The target is a DUF2922 domain-containing protein from Lactobacillaceae: MKHLELIYRNSDSKLTTLRLTYAQENLTEAATKKAMQDIAALKMFDNNGVNPYVEPVAARYVETNTDPIFDTRSAS
The starting binder is a nanobody, numbered straight along its chain: QVQLVETGGGLVQPGGSLRLSCTASGFTGSIELATWYRQAPGKQRELVAVIIIKEGRINYTDSVRGRFTISRDNTKNMVYLQMNSLKPEDTAVYYCNVFGLSSWGQGTQVTVSS

The predicted pose of the binder on its target:
Amino acid sequence: MKHLELIYRNSDSKLTTLRLTYAQENLTEAATKKAMQDIAALKMFDNNGVNPYVEPVAARYVETNTDPIFDTRSAS
Amino acid sequence: QVQLVETGGGLVQPGGSLRLSCTASGFTGSIELATWYRQAPGKQRELVAVIIIKEGRINYTDSVRGRFTISRDNTKNMVYLQMNSLKPEDTAVYYCNVFGLSSWGQGTQVTVSS
């Protein structure tokens, strides 16, 4: 199953990743970028005065695949 | 396919309250990032409120801060917007969105008029 990573530059110029465990595979660049920009405009500063969501940098689907060499559980 | 359905709109007098609901029908996951937008006639759709569940972060556009409250009931896949102290400028169609689902519902009309 793919999850979605939204990558922002924070107010300290460091990368922050917001992970969503479910996302449909038909997200468009335009809609995703706009939604990330809208969130950035709200300026959601944390308790340390850092806004984690200043500049949208990337959005990506992430999927992990496993190719086993062996697995003793599957010998049954 | 997941459908977003907004309910709870209506006609109210200035100073009144409404509670909007958003259901993510057919969604079996957990809502993690939800937003409310609104669109008044002749204007662009604007973000009103955001809730990021895992980060425990909530924020609002300045024009509604202190009057609107966004919340989520994960057990029912529902998102709410409690709107208090309503003003005529709050008149709009309100839309919910769940980030990662990439669809918009039809919205629910809120009209604030004396």

The site combines a greasy patch with a polar rim. Leu4, Leu6, Leu18 and Leu20 on the target's strands sit beside Ala35, Ile39 and Leu42 on its helices, while Thr21, Tyr22 and Gln24 line a nearby loop. Met44, Pro52 and Tyr53 form another edge. The nanobody covers this surface with all three CDRs, helped by framework residues Tyr37 and Leu47. Every structure here is a computed model, and every change in binding is a prediction, not a laboratory result.

What happens if L33F in CDR1 is combined with L101R in CDR3? In the starting design, the binder's Leu33 rests against target Leu20 and Ile39, and its Leu101 against Tyr22 and Gln24. The variant is inferior by the score, so the starting design remains the incumbent. Phe33 keeps both of its predecessor's neighbors, but Arg101 keeps only Gln24, and the hydrogen bonds from binder Gly100 and Ser102 to the target loop vanish. Losing that polar network probably hurts, though the pair can't be separated.

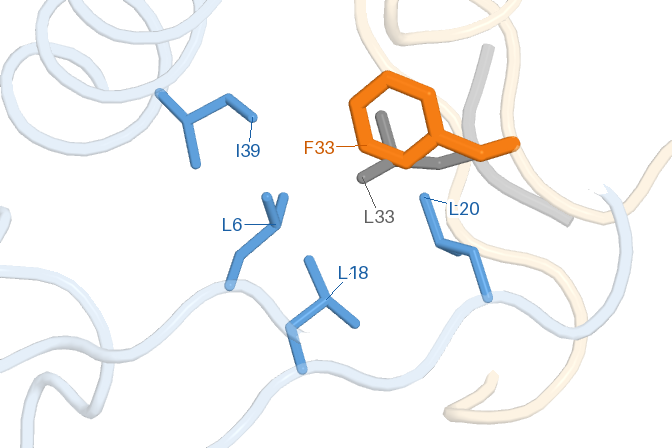
Close-up of L33F, with the old side chain in gray, the new one in orange and target residues Leu6, Leu18, Leu20 and Ile39 in blue. In every panel, a dashed line is a polar contact in that particular model; only those that persist from model to model count as bonds in the text.

Can methionine serve at two CDR2 positions at once, as V50M+R57M? Val50 touches target Leu42 and Met44; Arg57 lies along Pro52 and Tyr53. The variant is predicted to bind about as well as the incumbent, which stays in place. Met50 reaches further, adding Asp38 and Ile39, while Met57 trades Tyr53 for Met44 and Asp46. Contacts between binder Phe99 and the target's helix are lost, so gains and losses may roughly cancel.

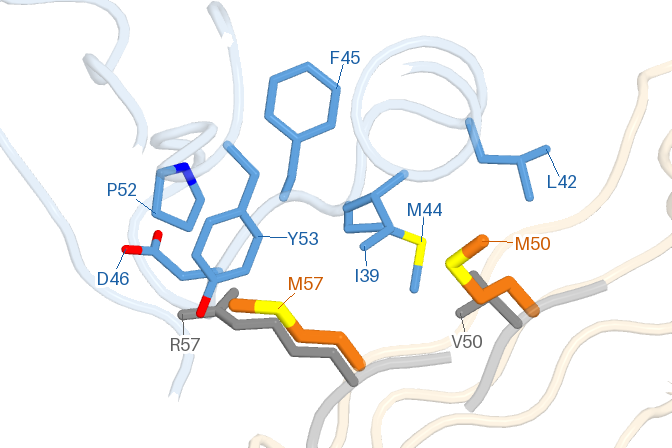
Close-up of V50M and R57M beside target residues Ile39, Leu42, Met44, Phe45, Asp46, Pro52 and Tyr53.

What do L33I and N59D do together? One substitution reshapes a greasy CDR1 side chain that touches target Leu20 and Ile39. The other gives a charge to CDR2's Asn59, which hydrogen-bonds to the backbone of Leu42 and Lys43 and rests on Met44. The pair is predicted to boost binding, and this variant becomes the incumbent. On paper both residues lose contacts: Ile33 keeps only Leu20, and Asp59 only Met44. Elsewhere, binder Glu32 gains a hydrogen bond to the backbone of Tyr22. An acid near the target's Lys43 may be favorable, but no direct contact between them appears, and the contacts don't settle which substitution helps.

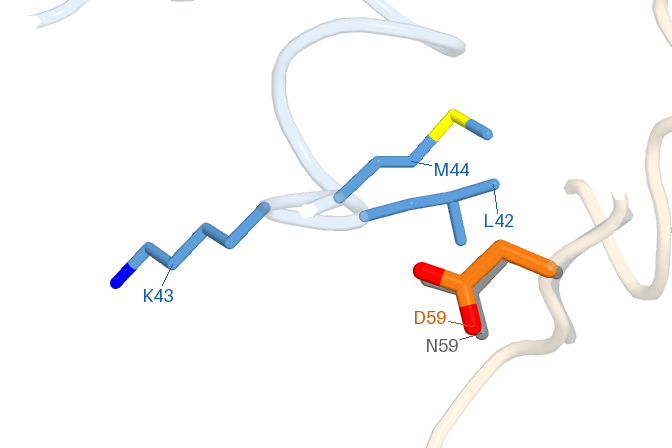
Close-up of N59D beside target residues Leu42, Lys43 and Met44.

Would a more hydrophobic CDR1 suit the loop, using G29W+E32M? Gly29 only grazes target Tyr22. Glu32 is far busier, touching Leu20, Thr21 and Tyr22 and hydrogen-bonding to Thr21 and to the backbone of both loop residues. The variant scores far below the incumbent, which is kept. Trp29 finds Ala23, but Met32 retains only Leu20. Methionine can't replace the hydrogen bonds of a carboxylate, a likely part of the loss, although Trp29 may contribute too.

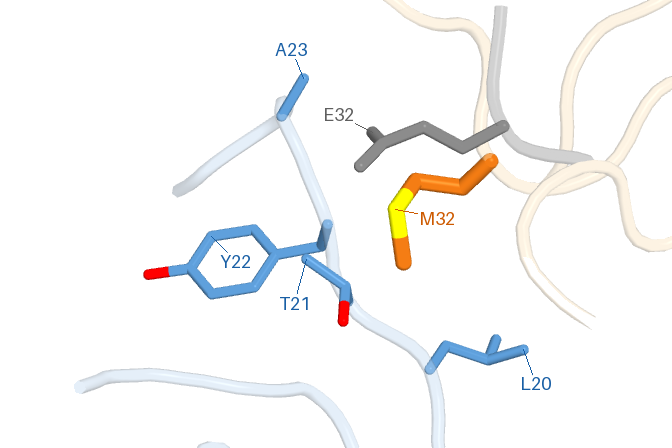
Close-up of E32M beside target residues Leu20, Thr21, Tyr22 and Ala23, with the old binder laid onto the new pose.

Does V50M behave differently when its partner is G100N? Val50 now touches target Ile39, Leu42 and Met44, while Gly100 pairs backbone to backbone with Gln24. This combination is predicted to diminish binding, and the incumbent holds. Met50 loses Met44, and Asn100 merely brushes Gln24 without the backbone hydrogen bond. That lost bond is a plausible cost, but the two substitutions arrive together.

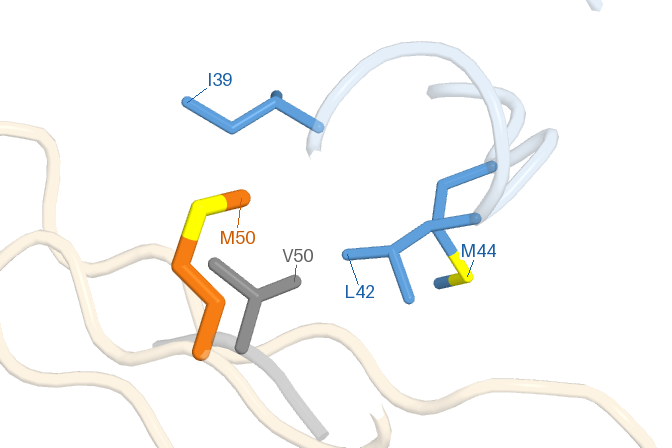
Close-up of V50M beside target residues Ile39, Leu42 and Met44.

What if position 50 takes a branched side chain and position 100 a rigid one, as V50I+G100P? The incumbent's Val50 still lies against target Ile39, Leu42 and Met44, and Gly100 still makes its backbone bond to Gln24. By the score, the variant is inferior, and nothing carries forward. Ile50 keeps all three neighbors. Pro100 gathers Leu4, Leu20, Ala23 and Leu27 but gives up the bond to Gln24, so extra greasy contact apparently doesn't make up for what is lost.

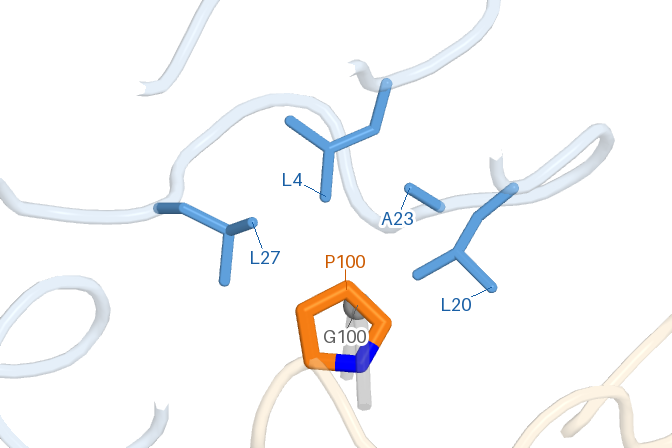
Close-up of G100P beside target residues Leu4, Leu20, Ala23 and Leu27.

Can the greasy core be rebuilt with I52M+F99I? Ile52 in CDR2 meets target Leu18, Met44 and Tyr53. Phe99 in CDR3 is a large anchor, reaching Leu4, Leu6, Leu20, Thr32, Ala35, Met36 and Ile39. The variant is superior by the score and becomes the new incumbent. Met52 keeps its three neighbors and adds Ile39, as a longer, flexible side chain can. Ile99 retains only Leu20, so the contact tally doesn't explain why the aromatic ring is dispensable here.

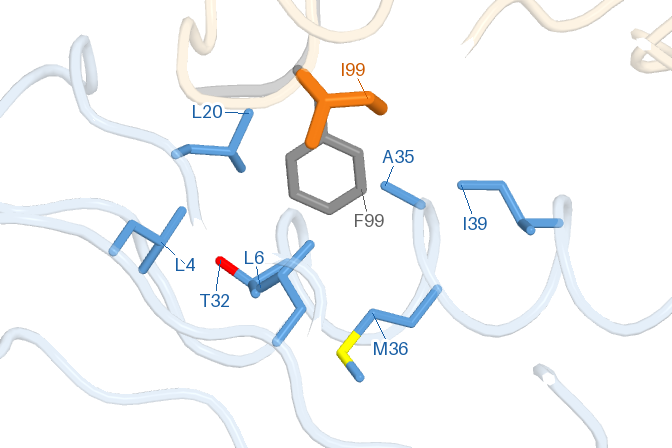
Close-up of F99I beside target residues Leu4, Leu6, Leu20, Thr32, Ala35, Met36 and Ile39.

How much depends on Arg57 and Gly100, tested as R57S+G100D? Arg57 now spans target Met44, Pro52 and Tyr53, with a hydrogen bond to Tyr53; Gly100 holds the backbone of Gln24. Predicted binding falls sharply, and the incumbent survives. Ser57 is too short to do more than graze Met44 and Tyr53. Asp100 bonds to Gln24 in a new way and touches Leu27, yet the backbone pairing is gone. Either change could be costly.

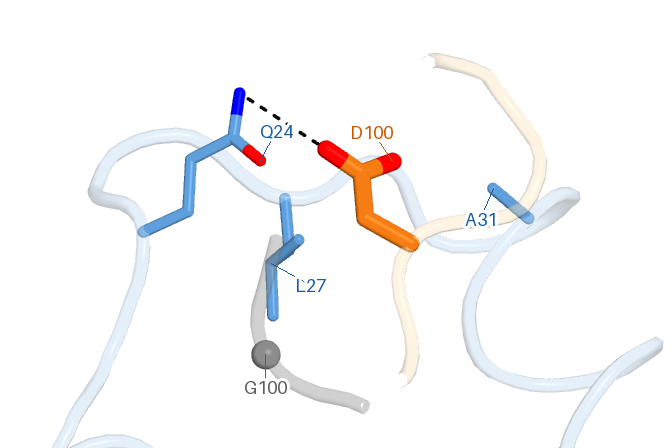
Close-up of G100D beside target residues Gln24, Leu27 and Ala31, with the old binder laid onto the new pose.

Do smaller adjustments matter, such as S30Q+I99V? Ser30 touches target Tyr22 and Ile99 touches Leu20. There is essentially no predicted change, so the incumbent stays. Gln30 still meets Tyr22, and Val99 makes only glancing contact with Leu6, Leu20, Tyr22 and Ile39. Valine is slightly smaller but equally greasy, which may be why the exchange is tolerated.

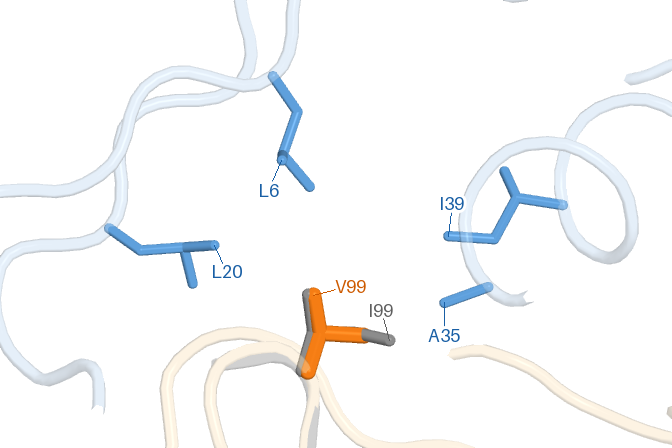
Close-up of I99V beside target residues Leu6, Leu20, Ala35 and Ile39.

Is there room for a large ring in CDR2, with S30V+V50W? Ser30 leans on target Tyr22, and Val50 on Leu42 and Met44. The variant lands far below the incumbent, which is retained. Both new residues keep their predecessors' neighbors, but other binder residues lose theirs: Leu47 lets go of Asp38, Met52 of Ile39 and Glu55 of Leu18. Tryptophan's bulk probably disturbs the surrounding fit.

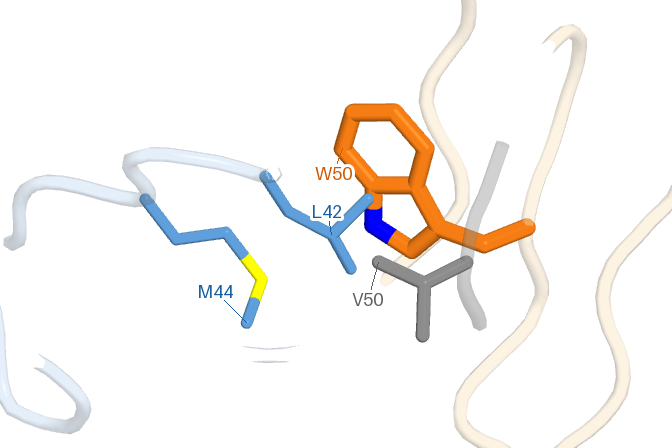
Close-up of V50W beside target residues Leu42 and Met44.

Could CDR3 trade a backbone contact for side-chain contacts, through G100L+L101K? Gly100 pairs with the backbone of target Gln24, while Leu101 only skims Gln24 and Leu27. The result is predicted to diminish binding severely, leaving the incumbent unchanged. Leu100 does reach Leu4, Leu6, Leu20 and Leu27, and Lys101 hydrogen-bonds to the backbone of Tyr22. Still, the Gln24 pairing and Ile99's contact with Leu20 disappear, which may outweigh the additions.

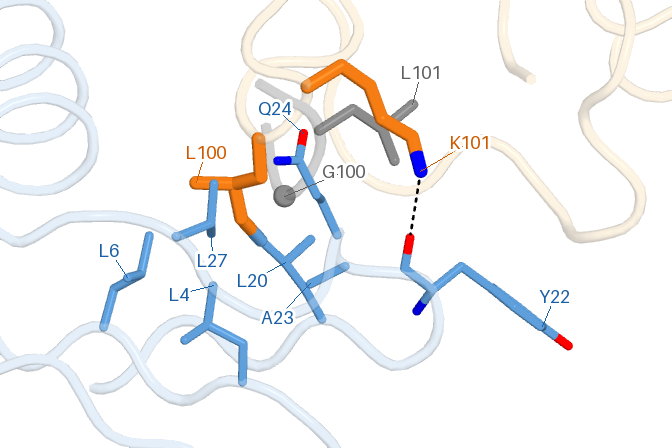
Close-up of G100L and L101K beside target residues Leu4, Leu6, Leu20, Tyr22, Ala23, Gln24 and Leu27.

What about an aromatic residue at position 100, with an amide beside it, in G100Y+S102N? Gly100 keeps its backbone bond to target Gln24, and Ser102 reaches the same residue through both backbone and side chain. The score drops a long way, so the incumbent is unmoved. Tyr100 covers Leu20, Tyr22 and Ala23. Asn102 keeps its backbone bond and touches Leu27, but loses the side-chain one. With less hydrogen bonding to Gln24, a weaker grip on this loop is the likely reading.

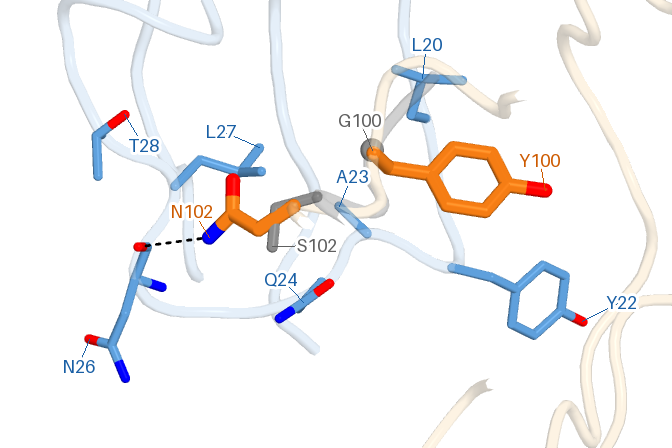
Close-up of G100Y and S102N beside target residues Leu20, Tyr22, Ala23, Gln24, Asn26, Leu27 and Thr28.

Can a tryptophan at the end of CDR3 compensate for a trimmed lysine, as in K54A+S102W? Lys54 hydrogen-bonds to target Thr21; Ser102 bonds to Gln24 through backbone and side chain. The variant is inferior by the score, and the incumbent remains. Ala54 has no lasting contact. Trp102 settles over Leu27, Ala31, Thr32 and Ala35 and bonds to the backbone of Ala31, but all of Ser102's bonds to Gln24 are lost. Broad aromatic contact seems a poor exchange for those polar links.

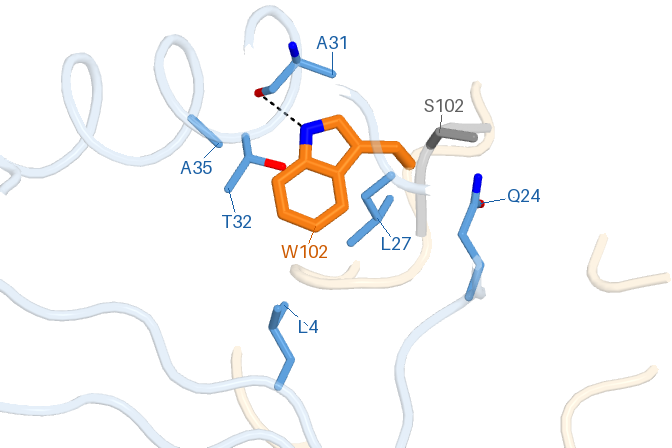
Close-up of S102W beside target residues Leu4, Gln24, Leu27, Ala31, Thr32 and Ala35.

What if both charged partners of Thr21 become greasy, using E32V+K54L? Glu32 touches target Leu20, Thr21 and Tyr22 and hydrogen-bonds to Thr21 and to the backbone of both Thr21 and Tyr22. Lys54 adds another bond to Thr21. Predicted binding collapses relative to the incumbent, which is kept. The model doesn't place this variant reliably, so its new contacts can't be read. Neither new side chain can form hydrogen bonds, which offers a likely reason.

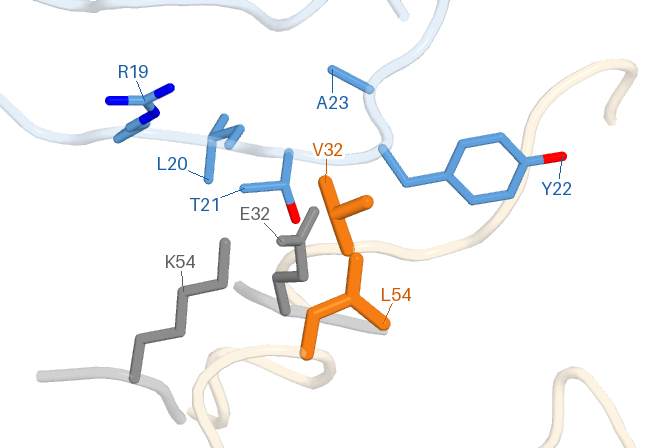
Close-up of E32V and K54L beside target residues Arg19, Leu20, Thr21, Tyr22 and Ala23.

Does more grease help at both ends of the site, with D59V+I99L? Asp59 rests on target Met44, and Ile99 on Leu20. The variant is far inferior by the score, and the incumbent stands. Curiously, both newcomers gain a neighbor: Val59 adds Leu42, and Leu99 adds Ile39. Meanwhile Val50 loses Met44 and Lys54 loses its bond to Thr21. Removing the acid's charge may matter, but the direct contacts alone don't explain so large a fall.

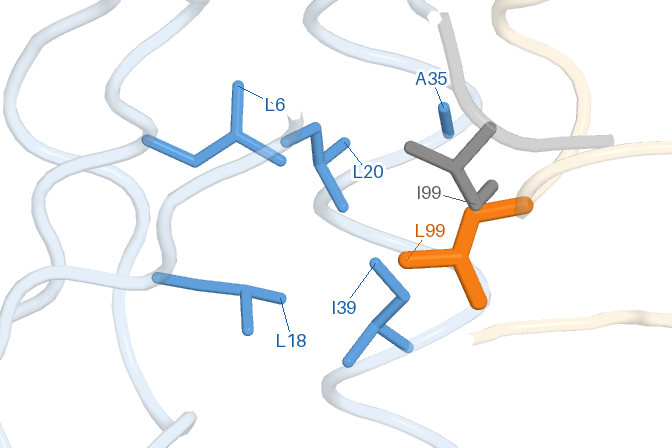
Close-up of I99L beside target residues Leu6, Leu18, Leu20, Ala35 and Ile39.

Finally, how does CDR2 take V50F+E55M? Val50 touches target Leu42 and Met44, and Glu55 touches Leu18. Again the variant ranks far below the incumbent, and neither substitution is adopted. Phe50 gains Ile39, but Met55 has no lasting contact, Met52 loses Ile39 and Tyr53, and Lys54 loses Thr21. The larger ring may be crowding its neighbors, although E55M could share the blame.

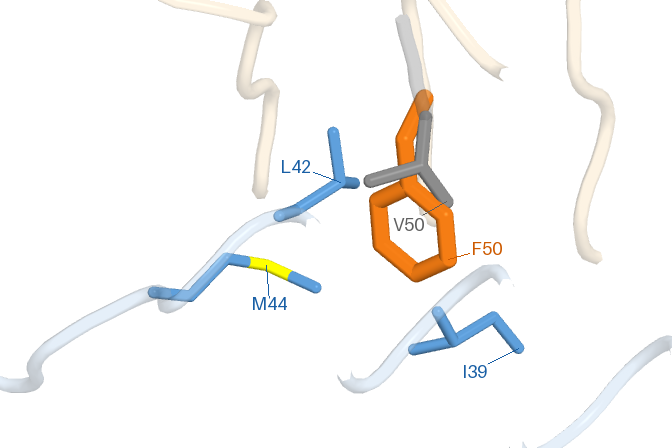
Close-up of V50F beside target residues Ile39, Leu42 and Met44.

The last incumbent is therefore the overall best, with L33I, N59D, I52M and F99I, and it is predicted to bind far better than the start: QVQLVETGGGLVQPGGSLRLSCTASGFTGSIEIATWYRQAPGKQRELVAVIMIKEGRIDYTDSVRGRFTISRDNTKNMVYLQMNSLKPEDTAVYYCNVIGLSSWGQGTQVTVSS

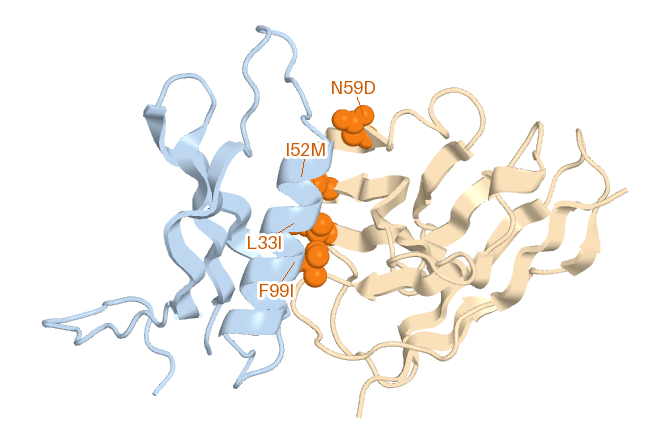
The whole final complex, with the target in pale blue, the binder in pale orange and the side chains that differ from the start as orange spheres.

What does this target want from a binder? The predictions favor a compact greasy center edged with specific polar contacts. Ile33, Met52 and Ile99 serve the center, meeting target Leu18, Leu20, Ile39, Met44 and Tyr53. Position 99 accepts valine about as well as isoleucine, while leucine appears only in a variant that falls sharply. At position 50, small valine is the safest choice: methionine gives mixed results, and phenylalanine and tryptophan both come with steep losses.

Around that center, the predictions favor Glu32 and Lys54 for hydrogen bonding to the Thr21 loop, Arg57 for reaching Tyr53, and Asp59 beside Met44. Arg57 is not irreplaceable, since methionine holds level in one pairing. In CDR3, Gly100 and Ser102 keep hold of Gln24. All five replacements at position 100 lose the backbone pairing and score worse, even when they add contacts. The thing to avoid, then, is buying greasy contact at the price of those polar links, or forcing bulk into CDR2. Because every variant carries two substitutions, these remain patterns rather than proven single-residue effects.